# Designing a minibinder for an isoleucine patch superfamily protein

Target sequence: MGDVILGENSSVWYQCVLRGDINSIRIGSNSNLQDGTIVHVADRFGTVVGDWVTVGHRALLHACTVEDEVLIGMGAIVMDGAVIGRRSIVGAGAVVTGGTIVPPGSLVLGAPGRVTRVLSESEQEDLRNWALRYVATVREYLKRDLK

Starting binder sequence: SDSDADASTVRVVLRLDENGKPEVVALEVTKGTLLQISVTRNADGTWTVTIFFRSDKDGEIKWVMIVVHPDDADDSN

The target is a Verrucomicrobiota protein of the isoleucine patch superfamily, annotated as a carbonic anhydrase or acetyltransferase. The 77-residue minibinder starts out along the target's N-terminal segment, forming backbone hydrogen bonds from its first strand to target Val4 and Leu6, and from its fifth strand to target Asn9, Ser10 and Val12. Its side chains also reach a target helix bearing Val138, Tyr141, Leu142 and Leu146.

All structures and binding outcomes here are computed, and only experiments could confirm them. Each round makes one or more substitutions in the incumbent, the best binder so far, and compares the result with it.

## Round 1

What does Ser8Asn do to the starting design?

It weakens predicted binding. Binder Ser8 sits in a loop and hydrogen-bonds to target Glu8 through both backbone and side chain. With asparagine, the binder cannot be placed reliably, perhaps because the longer amide fits poorly where the small hydroxyl sits. Serine stays.

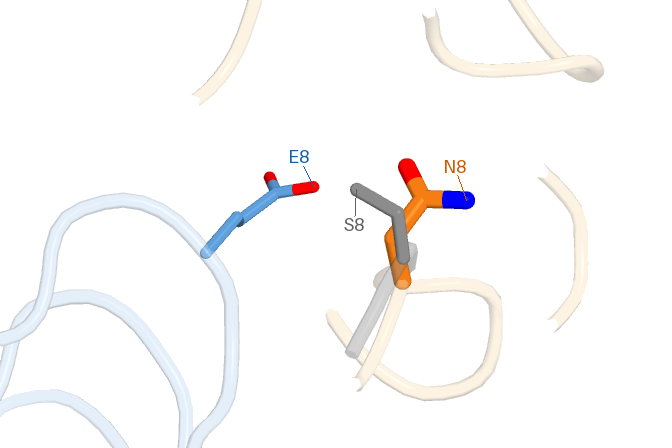
Ser8Asn beside target Glu8, with the old side chain in gray, the new one in orange and the target residue in blue. Here and below, any dashes link polar atoms that lie close in one sampled model; a bond that most other predictions lack is treated as absent in the text.

## Round 2

How does Lys62Glu fare?

It scores far below the incumbent and is dropped. Binder Lys62, on the fifth strand, lies against target Glu8 and forms a salt bridge with it. The variant has no dependable binding pose, plausibly because reversing the charge turns that attraction into repulsion.

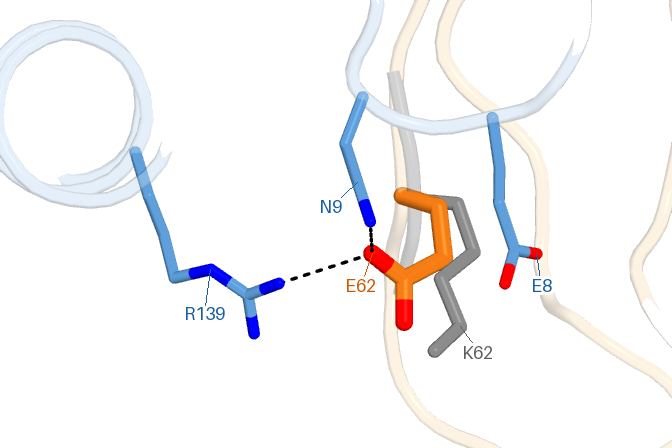
Lys62Glu with target Glu8, Asn9 and Arg139.

## Round 3

What follows from Val67Ile?

The variant is a better predicted binder and becomes the incumbent. On the fifth strand, either residue makes a backbone hydrogen bond to target Val12 and rests against target Trp13 and Tyr14. Isoleucine's extra carbon may fill the space beside those rings more fully.

Neighbors adjust too. Binder Trp63 gains a hydrogen bond to target Asn9 and trades contact with target Arg139 for Ser10. Binder Met65 reaches target Leu142, while binder Ala7 leaves target Glu8.

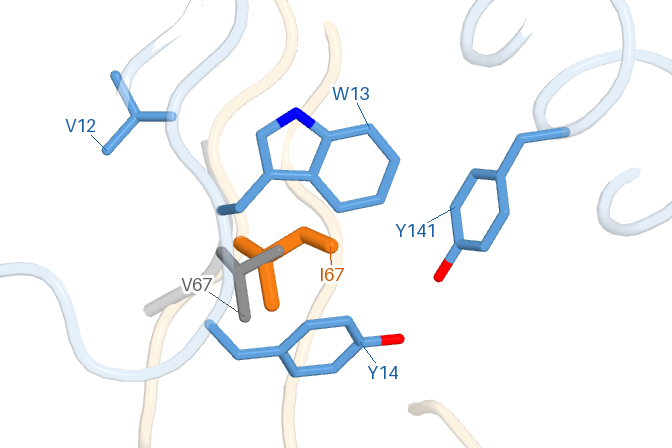
Val67Ile with target Val12, Trp13, Tyr14 and Tyr141.

## Round 4

Where does Ile66Glu leave the design?

Predicted binding is much weaker, so isoleucine remains. Binder Ile66, on the fifth strand, makes a nonpolar contact with target Val12, whereas the glutamate variant yields no trustworthy complex. The cost of pulling a charge out of water onto a hydrophobic surface is a likely reason.

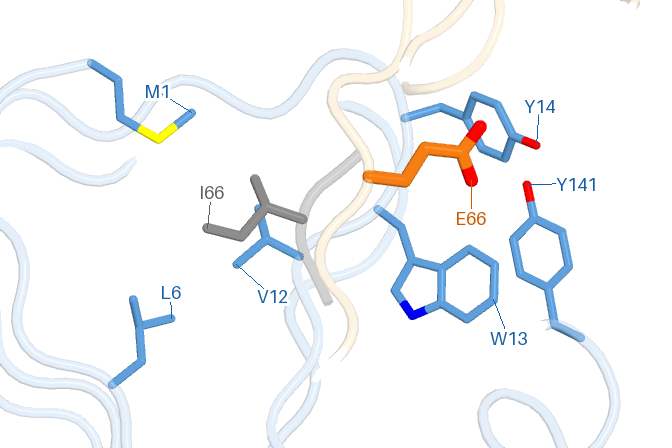
Ile66Glu, with the variant overlaid on the earlier pose, near target Met1, Leu6, Val12 and Trp13.

## Round 5

Does Val12Ile change the prediction?

Hardly: it scores about level with the incumbent, which stays. This first-strand position bonds to target Val4 through its backbone, as either residue can. Binder Trp63 regains target Arg139 but loses its added hydrogen bond to target Asn9 and its contact with target Ser10.

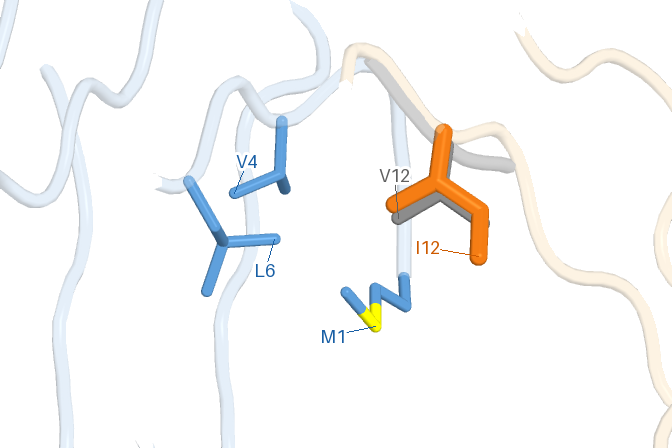
Binder Val12Ile with target Met1, Val4 and Leu6.

## Round 6

How does Ser8Val + Val10Met compare with the incumbent?

It underperforms in silico and is set aside. Binder Val8 keeps the backbone bonds to target Glu8 but has no hydroxyl for the side-chain bond. On the first strand, Met10 keeps its backbone bond to target Leu6 and adds side-chain contact, and binder Ala7 returns to target Glu8. The lost hydrogen bond may outweigh these gains, though neither substitution is tested alone.

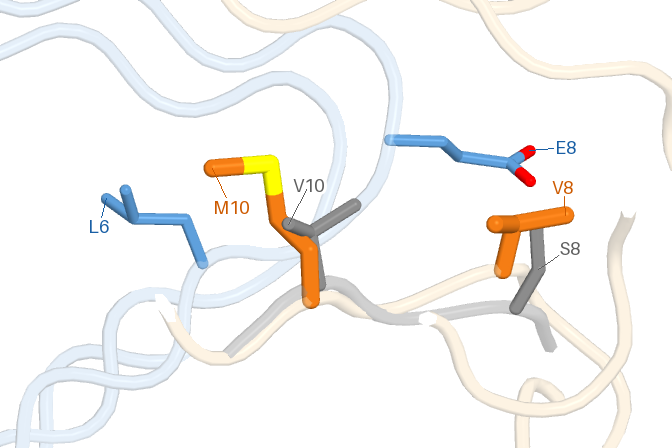
Ser8Val + Val10Met with target Leu6 and Glu8.

## Round 7

What is the effect of Lys62Asp?

It gives a much poorer predicted binder, and lysine is retained. Aspartate cannot reproduce the salt bridge to target Glu8, and no convincing pose emerges. Since both acidic residues behave alike here, charge probably matters more than length.

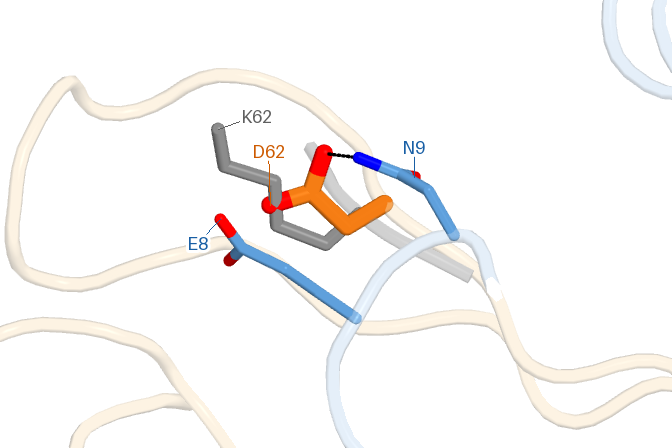
Lys62Asp with target Glu8 and Asn9.

## Round 8

How does the design respond to Val13Leu + Phe52Leu?

It scores below the incumbent, and the pair is discarded. On the first strand, position 13 shifts its contact from target Asp3 to Gly2. On the fourth, Phe52 lies against target Leu142 and Leu146, while Leu52 makes no lasting contact. Binder Met65 also loses target Leu142. Thinner coverage of the helix could explain the decline, but Val13Leu may contribute.

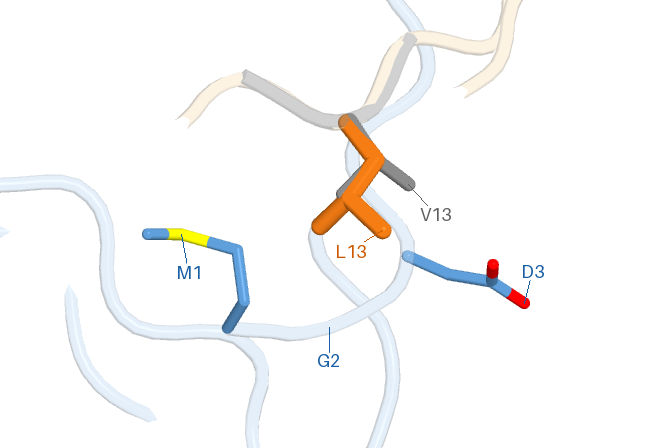
Val13Leu with target Met1, Gly2 and Asp3.

## Round 9

What does Lys62Glu do in a binder that carries Ile67?

Predicted binding is far weaker, as in round 2, and the incumbent stands. The salt-bridge partner of target Glu8 is gone and the binder's placement is again uncertain. Ile67 evidently cannot compensate.

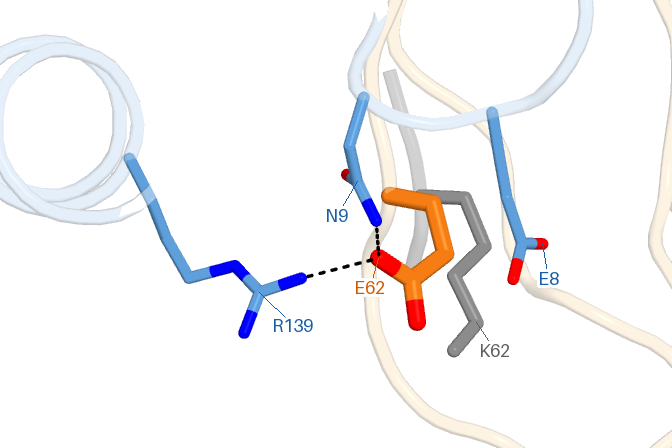
Lys62Glu near target Glu8, Asn9 and Arg139.

## Round 10

What comes of Arg11Lys + Met65Glu?

The pair greatly underperforms in silico and is not kept. Binder Arg11, on the first strand, forms a salt bridge with target Asp3 and touches target Ile5. Binder Met65, on the fifth, nestles among target Ser11, Trp13, Val138, Tyr141 and Leu142. The variant has no reliable pose. Lysine preserves the positive charge, so glutamate in a largely hydrophobic pocket is the likelier cause, although the effects are not separated.

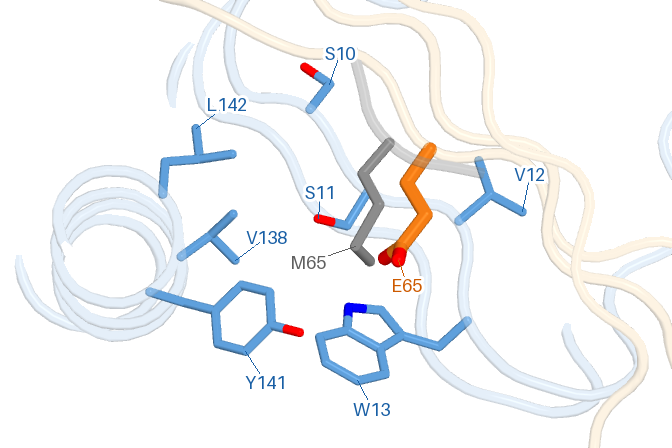
Met65Glu with target Ser11, Trp13, Val138, Tyr141 and Leu142.

## Round 11

How does Arg11Met + Leu14Val turn out?

It scores far below the incumbent, which is unchanged. Binder Met11 still touches target Ile5 but loses the salt bridge and packing with target Asp3. Farther along the first strand, Leu14 contacts target Met1, whereas the shorter Val14 finds no consistent partner. Either loss could matter.

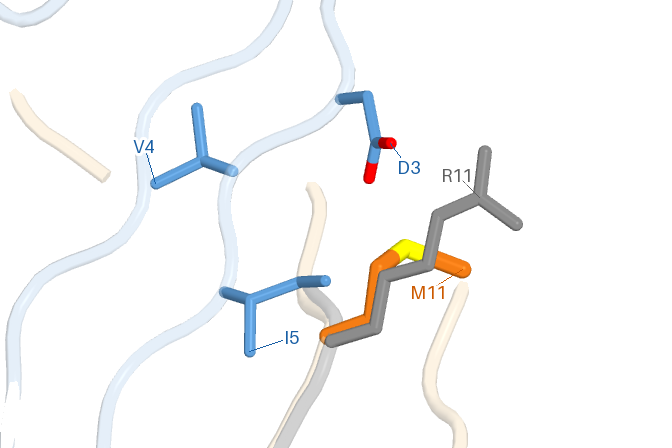
Arg11Met with target Asp3, Val4 and Ile5.

## Round 12

Which way does Thr46Asn + Met65Tyr move the prediction?

Predicted binding is stronger, and both substitutions join the incumbent. Position 46, on the fourth strand, touches target Tyr14 before and after. Binder Tyr65 keeps the backbone bonds to target Ser10 and Val12, along with methionine's side-chain contacts except target Tyr141. Elsewhere, binder Leu14 gains a backbone bond to target Met1, and binder Trp63 adds a hydrogen bond with target Asn9. An aromatic ring may suit the pocket between target Trp13 and the helix, but the credit belongs to the pair.

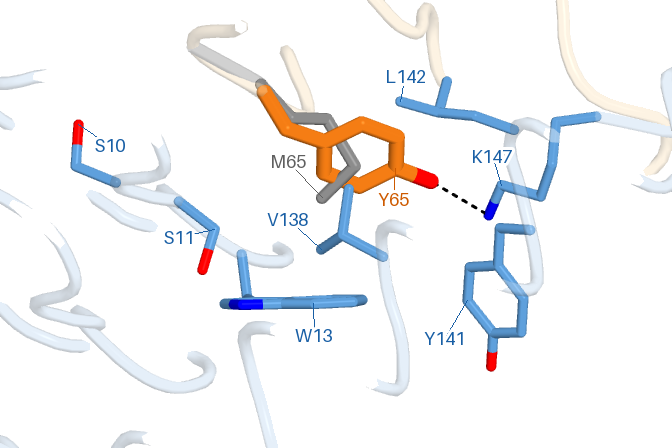
Met65Tyr with target Ser11, Trp13, Val138, Tyr141 and Leu142.

## Round 13

What happens with Ile66Val + Ile67Glu?

The result is a far poorer predicted binder, so both isoleucines stay. Binder Val66 holds target Val12 but loses target Met1. Binder Glu67 keeps its predecessor's contacts while bringing a negative charge close to target Asp35. Binder Leu14 loses its backbone bond to target Met1 and binder Tyr65 parts from target Leu142, though binder Ser8 gains packing with target Glu8. Repulsion and looser packing may both be involved.

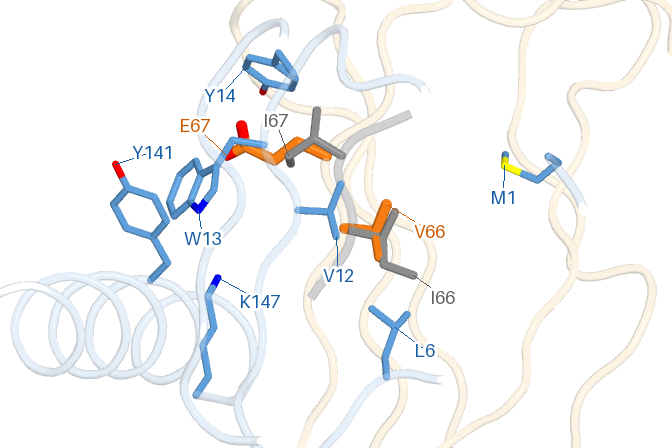
Ile66Val + Ile67Glu with target Met1, Leu6, Val12, Trp13 and Tyr14.

## Round 14

Where does Ser8Ala + Leu14Lys rank?

It scores far below the incumbent and is dropped. Alanine lacks the hydroxyl that bonds to target Glu8, and lysine puts a charge where leucine lies against target Met1. Both are plausible liabilities, but the modelled complex is too uncertain to show which contacts survive.

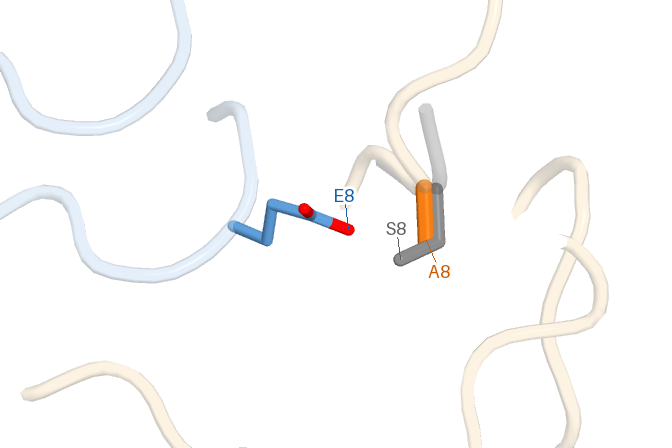
Ser8Ala beside target Glu8, with the variant overlaid on the earlier pose.

## Round 15

How does Val10Ile + Leu14Ile fare?

It outperforms the incumbent in silico and takes its place. Binder Ile10 and Ile14 keep the backbone bonds to target Leu6 and Met1, respectively, and position 14 actually loses its side-chain contact with that methionine. The contacts therefore do not explain the gain. One possibility is that isoleucine, which favors β-strands, steadies the first strand.

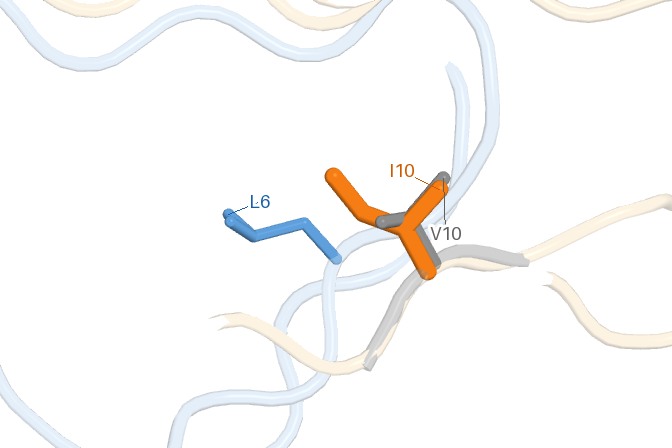
Val10Ile beside target Leu6.

## Round 16

What does Ser3Lys do?

Predicted binding is about the same, and the substitution is not adopted. Binder Ser3, in the N-terminal loop, only grazes target Asp51 and Asp68. Lysine could in principle pair with these acids, yet it forms no persistent contact, perhaps because the loop is mobile.

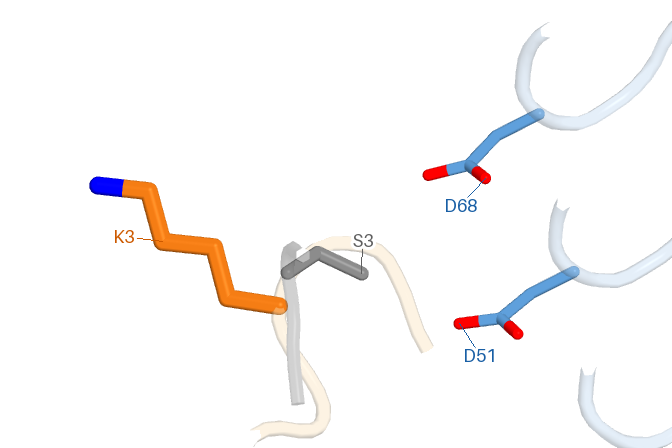
Ser3Lys with target Asp51 and Asp68.

## Round 17

Does Ala7Val + Phe53His change the prediction?

Yes, it underperforms by a wide margin in silico and is discarded. Binder Ala7, in a loop, just brushes target Glu8 and Ser29, while Val7 sits against that glutamate. Position 53, on the fourth strand, contacts target Glu8 with either ring.

Elsewhere, binder Ser8 loses a backbone hydrogen bond to target Glu8, binder Thr9 leaves target Gly7, and binder Ile14 loses its backbone bond to target Met1. Added bulk may displace the first strand, though histidine could share responsibility.

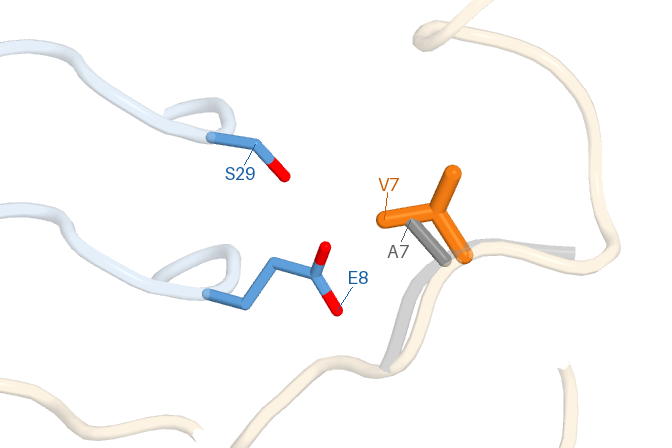
Ala7Val with target Glu8 and Ser29.

## Round 18

What follows from Ser3Ala + Phe53Leu?

The variant roughly ties with the incumbent, which stays. Neither new residue keeps regular contact with the target, so the packing of binder Phe53 against target Glu8 disappears at little apparent cost. That contact seems dispensable, which suggests that losing phenylalanine is not by itself the explanation for round 17.

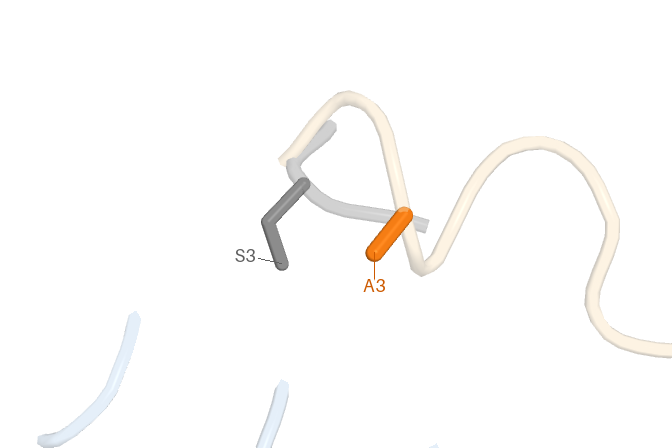
Ser3Ala, with the old binder overlaid on the new pose and no target residue near enough to draw.

## Round 19

How does Arg11Met + Asn42Gln compare?

Predicted binding is much weaker, and the pair is rejected. Binder Met11 touches target Asp3 and Ile5 but cannot form the salt bridge. On the third strand, Gln42 turns a marginal contact with target Tyr14 into a hydrogen bond. Meanwhile binder Ile14 loses its backbone bond to target Met1, and binder Phe52 loses target Leu146. The parallel with round 11 points toward the salt bridge, although Arg11Met is never tested alone.

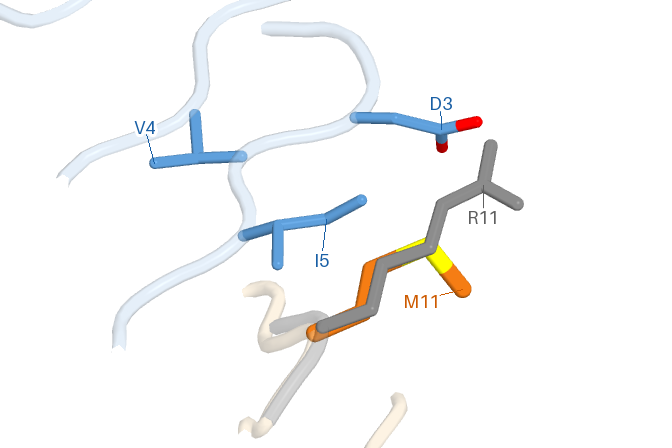
Arg11Met near target Asp3, Val4 and Ile5.

## The final design and what the target wants

The best design is the incumbent from round 15, carrying Val10Ile + Leu14Ile + Thr46Asn + Met65Tyr + Val67Ile. It is a far better predicted binder than the start, and its interface is modelled with confidence.

Final binder sequence: SDSDADASTIRVVIRLDENGKPEVVALEVTKGTLLQISVTRNADGNWTVTIFFRSDKDGEIKWVYIIVHPDDADDSN

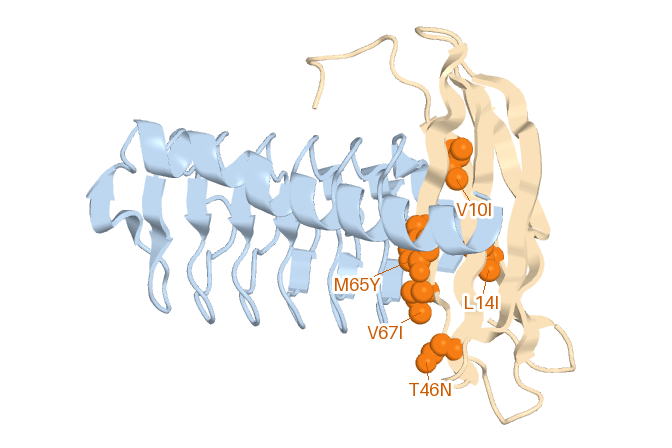
The whole final complex, with the target in pale blue, the binder in pale orange and side chains that differ from the start as orange spheres.

The predictions favor a binder whose first and fifth strands pair, backbone to backbone, with the target's N-terminal segment. Isoleucines at binder positions 10 and 14 are favored together, and position 12 accepts valine or isoleucine.

They also favor complementary partners for the target's acids: binder Lys62 and the hydroxyl of binder Ser8 for target Glu8, and binder Arg11 for target Asp3. The evidence for Arg11 comes only from paired substitutions.

Against the target helix, the preferred binder side chains are large and aromatic: Phe52, Tyr65 (introduced with Asn46) and Trp63 (never varied). Hydrophobic Ile66 and Ile67 cover target Met1, Val12, Trp13 and Tyr14. The changes tried at binder position 3 make little difference, and leucine appears tolerable at 53.

The predictions argue against replacing Ser8 or Arg11 and, more tentatively, against enlarging Ala7 or shrinking Phe52. Above all, they favor keeping acidic side chains away from binder positions 62 and 66, and probably from 65 and 67, where a negative charge would face a target acid or a hydrophobic surface.